# Reading a minibinder's interface with S-protein homolog 23

The target was S-protein homolog 23 from Arabidopsis thaliana. Its site consisted of strands and adjoining loops, with aromatic and aliphatic side chains lying among charged ones.

Target sequence: AGIRIGNELKNKKLLWMRCYSKDDVIGPLIIPIGGHRFNYFGTNIFATTRFMCTLRQGPNYRHHQNFTAFKLYSASDDGGVWDWRAREDGIYLKIKAERGVN

Starting 72-residue minibinder: NVDDDKVPYIPLFSWQADKRPIILSKKEQKKVKKAVRKRLRKAGVSKKFIKIFIMLLNEVFENGSYSIESYN

Co-folded model of the target and the binder:
Amino acid sequence: AGIRIGNELKNKKLLWMRCYSKDDVIGPLIIPIGGHRFNYFGTNIFATTRFMCTLRQGPNYRHHQNFTAFKLYSASDDGGVWDWRAREDGIYLKIKAERGVN
Amino acid sequence: NVDDDKVPYIPLFSWQADKRPIILSKKEQKKVKKAVRKRLRKAGVSKKFIKIFIMLLNEVFENGSYSIESYN
Repeated sequence: AGIRIGNELKNKKLLWMRCYSKDDVIGPLIIPIGGHRFNYFGTNIFATTRFMCTLRQGPNYRHHQNFTAFKLYSASDDGGVWDWRAREDGIYLKIKAERGVN
Repeated sequence: NVDDDKVPYIPLFSWQADKRPIILSKKEQKKVKKAVRKRLRKAGVSKKFIKIFIMLLNEVFENGSYSIESYN
């Protein structure tokens, strides 16, 4: 299971990222313009795994959001990788099409 | 970057410092969910992902971080 966070902001803005669950913390770290970060983790078969992420736009880091970046809905499912893009007008989630070529 | 146009991304959260929370009525929420389901099915998106996306959308409505303009 995992979370991908991509920085598609403009004007060379850095993207601050911190993700966390009940047991784990990833970051804080900085994603440069055009860059990305994959965050891989194990899942607990007895509980629903949920990661929250906080993203902040540089340079003053005033613009931010805290959101559910990954949630496992079935113990028999690894949940895949949830792919997010930070853009000027919001935080976007990649649609998982049945064709699956990427 | 070659195939970015063929892999749709859907906006789900707005940045908080830029926008005030948008609170939708239950009727408006239902209309948005119906429209999103239709668009995702037309795009060939799996039933599993559609279900997950709708659940995330409900969290967005509860937190008031939804941007309606993202689905026009």

All structures and binding effects here came from computational prediction, not from experiments. Each trial was built on and compared with the reference, meaning the best design up to that point. Substitutions always refer to the binder.

## The binder's strand and the loop before it

In trial 1, Leu12Ile was predicted to be helpful and entered the reference. This strand residue kept its backbone hydrogen bond to target Ile91 and its packing against target Trp84, while also reaching target Leu93. A beta-branched side chain suits a strand and may have fitted this hydrophobic patch better.

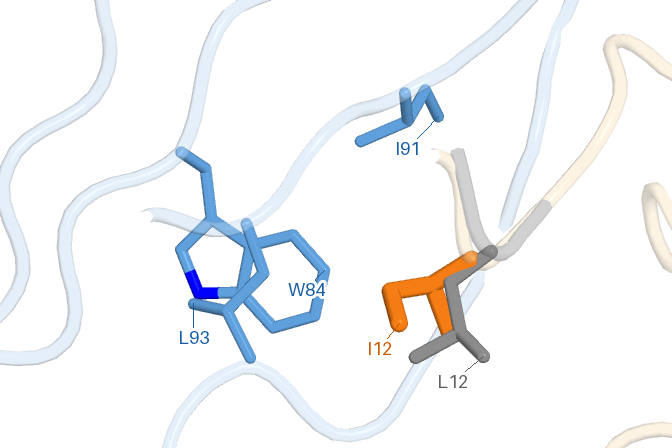
Leu12Ile, with the old side chain in gray, the new one in orange, and target Trp84, Ile91 and Leu93 in blue. These views use one predicted model apiece and draw its polar contacts as dashes; the description keeps to bonds found in a majority of the models.

Tyr9Glu, in trial 2, was predicted to be harmful and was dropped. From the loop before the strand, the tyrosine had hydrogen-bonded to target Asp83 and Arg85 and rested against Tyr92, Leu93 and Lys94. The variant could not be placed reliably, so losing the ring and bringing an acid near target Asp83 were only plausible causes.

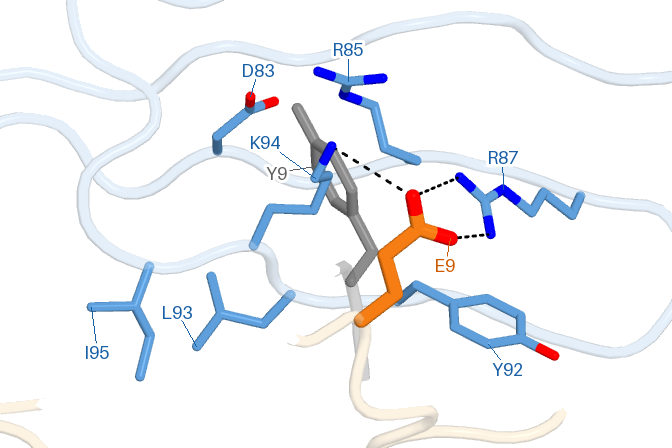
Tyr9Glu beside target Asp83, Arg85, Tyr92 and Lys94.

Trial 3 made Asp4Tyr, which was predicted to be very helpful and was carried forward. The aspartate, earlier in the same loop, had no consistent partner. Tyrosine lay against target Lys96 and Ala97 and hydrogen-bonded to the Ala97 backbone, while its own backbone bonded to target Lys94. This probably anchored a loose segment, although the binder's overall placement also shifted.

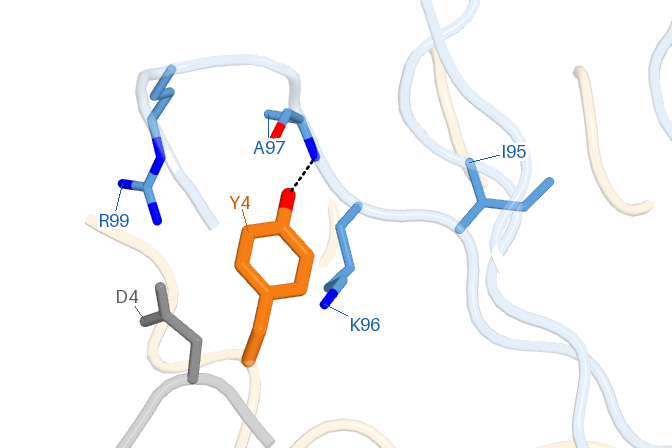
Asp4Tyr near target Ile95, Lys96, Ala97 and Arg99, with the old binder laid onto the new pose.

The pair Tyr9Gln + Gln16Asn in trial 4 was predicted to be very harmful and was discarded. Binder Gln16, just past the strand, had hydrogen-bonded to target His64 and Gln65, so both flanks of the strand were altered. No dependable complex emerged, and this trial alone could not divide the blame.

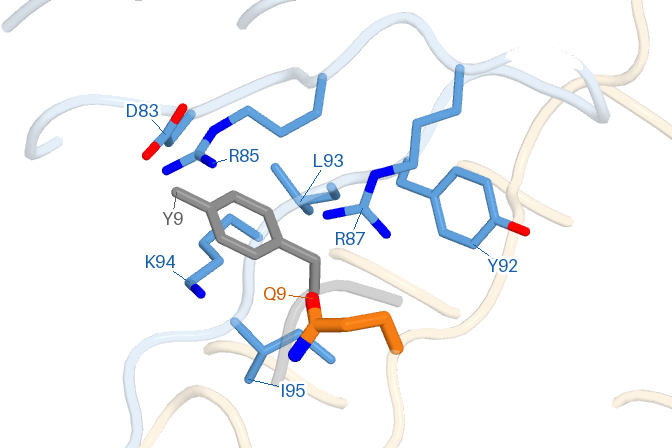
Tyr9Gln from the paired substitution, with target Asp83, Arg85, Tyr92 and Lys94.

Trial 5 tested Tyr9Gln alone, and it too was predicted to be very harmful, leaving the reference unchanged. Again the binder had no reliable placement. Replacing Tyr9 was therefore sufficient for a large loss, suggesting that an amide's hydrogen bonding could not stand in for the phenol ring.

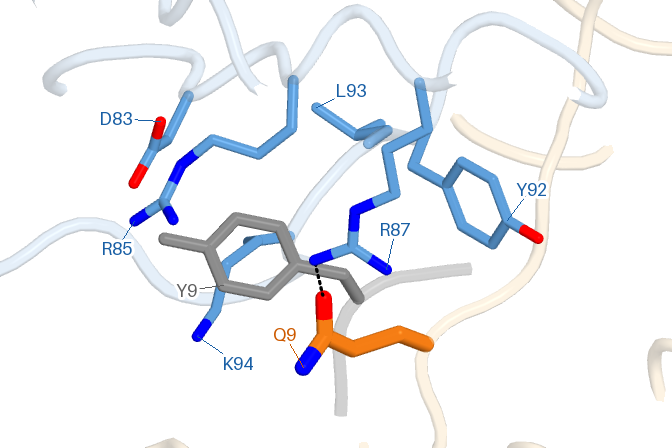
Tyr9Gln alone, with target Asp83, Arg85, Tyr92 and Lys94.

Tyr9Ala was predicted to be strongly harmful in trial 6 and was not kept. Alanine still touched target Tyr92 and Lys94, but lost the hydrogen bonds to Asp83 and Arg85 and the contact with Leu93. A methyl group was presumably too small to span this surface.

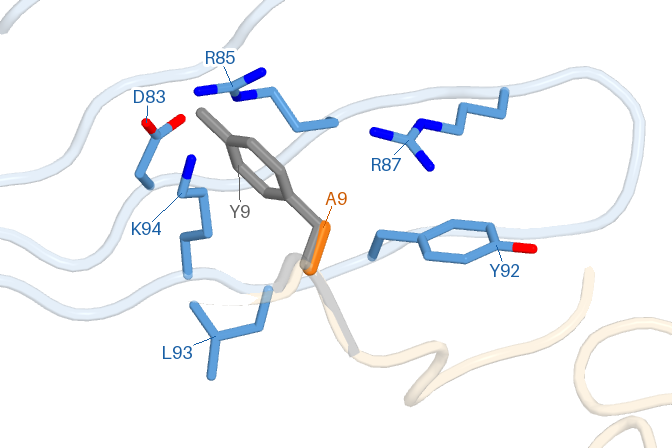
Tyr9Ala facing target Asp83, Arg85, Tyr92 and Lys94.

For trial 7, Tyr4Glu, the predicted effect was very harmful, so tyrosine stayed. Glutamate left target Lys94, Lys96 and Ala97 for a salt bridge with target Arg87, close to the like charge of target Glu8. The new ion pair apparently could not repay the lost anchor.

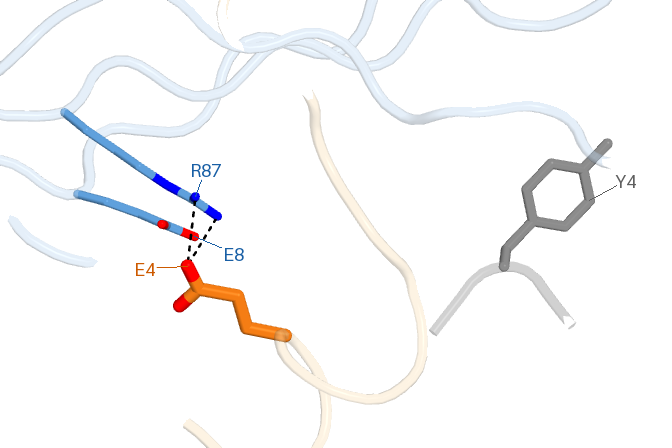
Tyr4Glu near target Glu8 and Arg87, with the old binder superimposed on the new pose.

Val7Asp, in trial 8, was predicted to be harmful and was set aside. Valine had lain against target Lys94 and bonded to it through the backbone, whereas aspartate paired with target Arg87. Binder Tyr4 also lost contacts with target Lys94, Lys96 and Ala97, as though the charge had drawn the loop out of position.

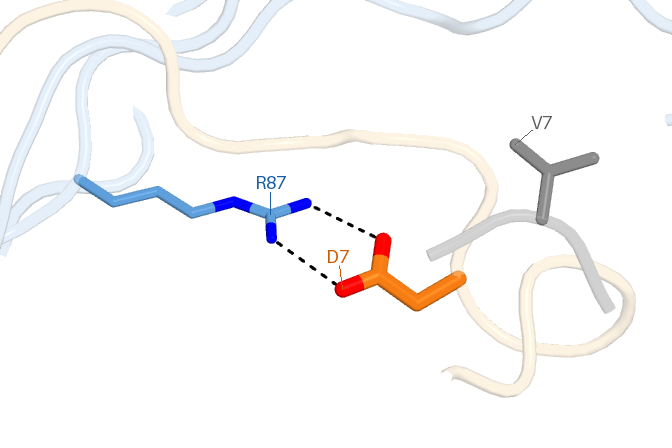
Val7Asp and target Arg87, with the old binder overlaid on the new pose.

## Where loop, strand and second helix meet the target

Trial 9 combined Ile10Asp + Phe49Asn, a pair predicted to be very harmful and not retained. Binder Ile10 had paired its backbone with target Leu93, while Phe49, in the binder's second helix, had covered target Gly80, Ile95, Lys96 and Ala97. Small polar residues may have weakened the strand or the packing, but without a trustworthy complex or separate trials the cause remained open.

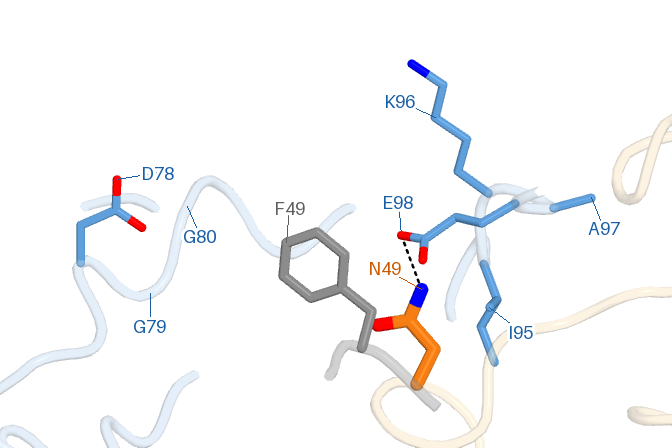
Phe49Asn among target Gly80, Ile95, Lys96 and Ala97.

In trial 10, Phe49Glu + Phe53Val was predicted to be harmless but no improvement, so the reference stood. Glu49 kept contact with target Ile95 and formed a salt bridge with Lys96. Val53, a helical turn away, still met target Ile95 but no longer Leu93. Charge pairing may have offset the reduced packing.

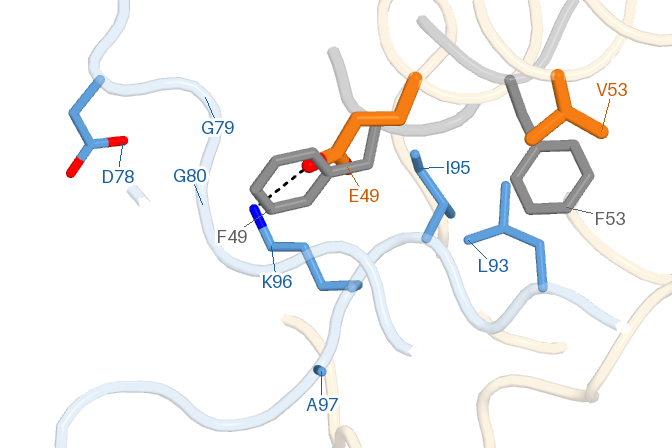
Phe49Glu + Phe53Val with target Leu93, Ile95, Lys96 and Ala97.

Val7Tyr + Pro11Leu, trial 11, was predicted to be strongly harmful and was rejected. In the strand, leucine extended proline's contact with target Tyr92 to Gly90 and Ile91. However, Tyr7 merely grazed target Ile95, giving up valine's hold on Lys94, and binder Tyr4 lost anchoring contacts. The disturbed loop was a possible cause, though neither substitution was isolated.

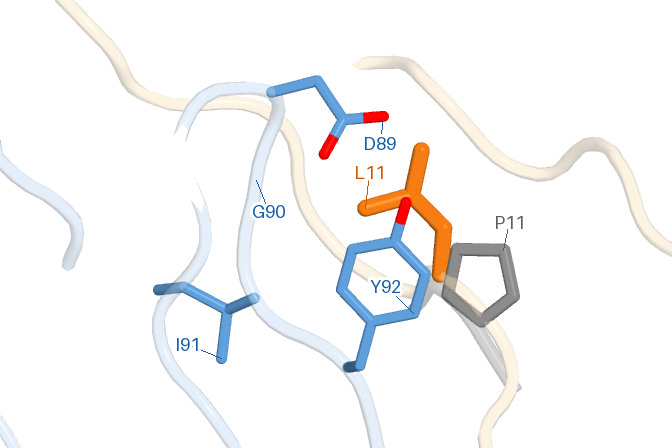
Pro11Leu beside target Asp89, Gly90, Ile91 and Tyr92.

Trial 12 introduced Tyr9Pro, which was predicted to be very harmful and went no further. Proline touched target Arg87, Tyr92 and Lys94 but offered no hydrogen bonds to Asp83 or Arg85. Together with the glutamate, glutamine and alanine variants, this suggested that the position needed tyrosine's combination of a broad ring and a polar tip.

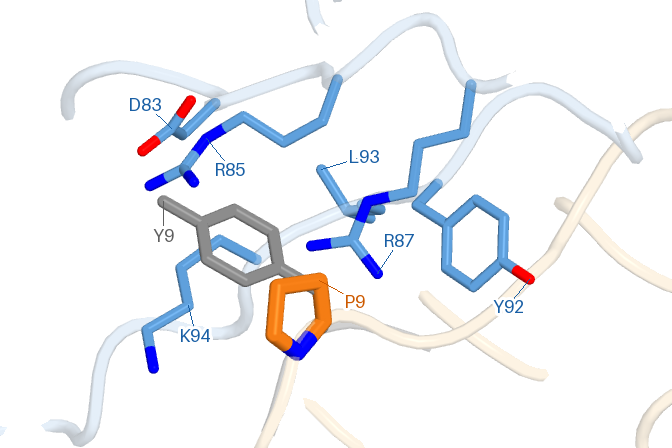
Tyr9Pro with target Asp83, Arg85, Arg87, Tyr92 and Lys94.

## The second helix and the outlying loops

Phe53Tyr + Glu69Pro was predicted to be helpful in trial 13, and both joined the reference. Tyr53 preserved phenylalanine's packing against target Leu93 and Ile95 and added a hydrogen bond to the Ile95 backbone. Binder loop position 69 had no lasting target contact before or after. The added hydroxyl was an appealing explanation, but proline could also have contributed.

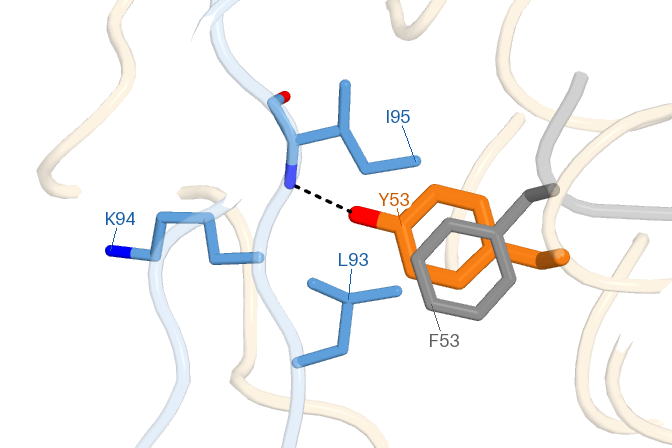
Phe53Tyr against target Leu93, Lys94 and Ile95.

Trial 14 brought Ala17Gly + Met55Asp, also predicted to be helpful and carried forward. Alanine had rested on target His63 and methionine on target Tyr73, whereas their replacements only brushed those areas. Binder Asp18 gained packing and a hydrogen bond with target His63. Glycine's flexibility may have allowed this, but the two substitutions could not be judged separately.

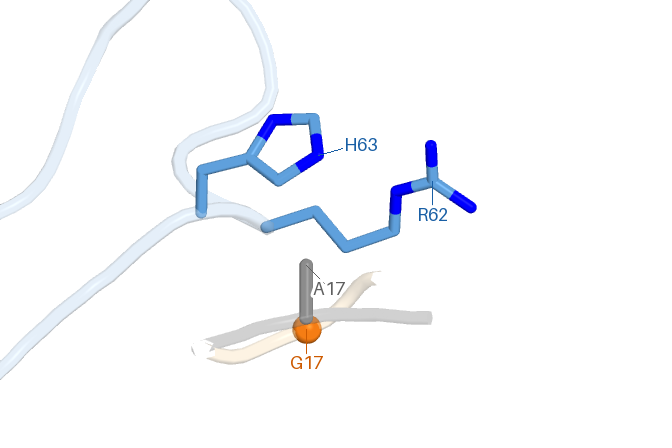
Ala17Gly next to target Arg62 and His63.

In trial 15, Val60Ala was predicted to be slightly helpful and was kept. Neither residue at this helix position steadily touched the target. Elsewhere, binder Tyr53 reached target Lys94 and binder Glu59 bonded to the backbone of target Thr68, while other contacts disappeared. The contacts did not clearly explain the small gain.

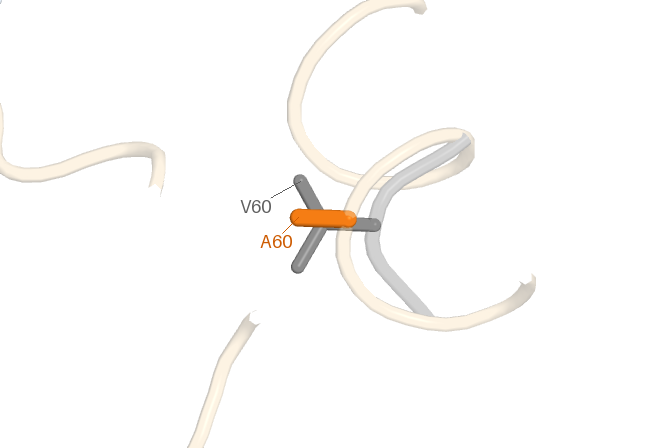
Val60Ala, with no target residue close enough to be drawn.

## The whole interface

The best design was that of trial 15, carrying Asp4Tyr + Leu12Ile + Ala17Gly + Phe53Tyr + Met55Asp + Val60Ala + Glu69Pro. It ranked far above the start in the predictions, with a confidently modelled interface.

Final sequence: NVDYDKVPYIPIFSWQGDKRPIILSKKEQKKVKKAVRKRLRKAGVSKKFIKIYIDLLNEAFENGSYSIPSYN

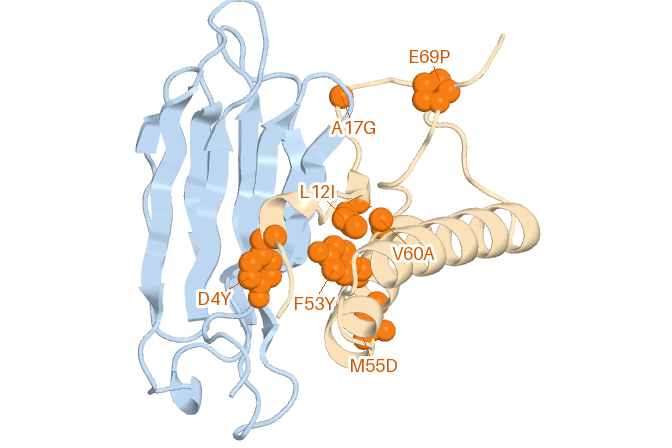
The final complex, with the target in pale blue, the binder in pale orange and side chains differing from the start as orange spheres.

The predictions favored a binder strand whose positions 10, 12 and 13 paired with the backbone of target Leu93 and Ile91, with isoleucine preferred to leucine at 12. Binder Phe13, Trp15, Ile52 and Leu56 supplied further hydrophobic packing, though none was varied. The clearest preferences lay in the opening loop: tyrosine at 9 to reach target Asp83 and Arg85, tyrosine at 4 against target Lys96 and Ala97, and valine over aspartate at 7.

The second helix appeared more tolerant. Favored designs carried tyrosine at 53, combining packing with a hydrogen bond, and glutamate at 49 was accepted alongside valine at 53. The predictions argued against replacing Tyr9, placing acids at 4 or 7, enlarging 7 and 11 together, or making 10 and 49 small and polar together. In particular, a salt bridge to target Arg87 did not compensate for disturbing the loop's contacts along target Lys94 to Ala97.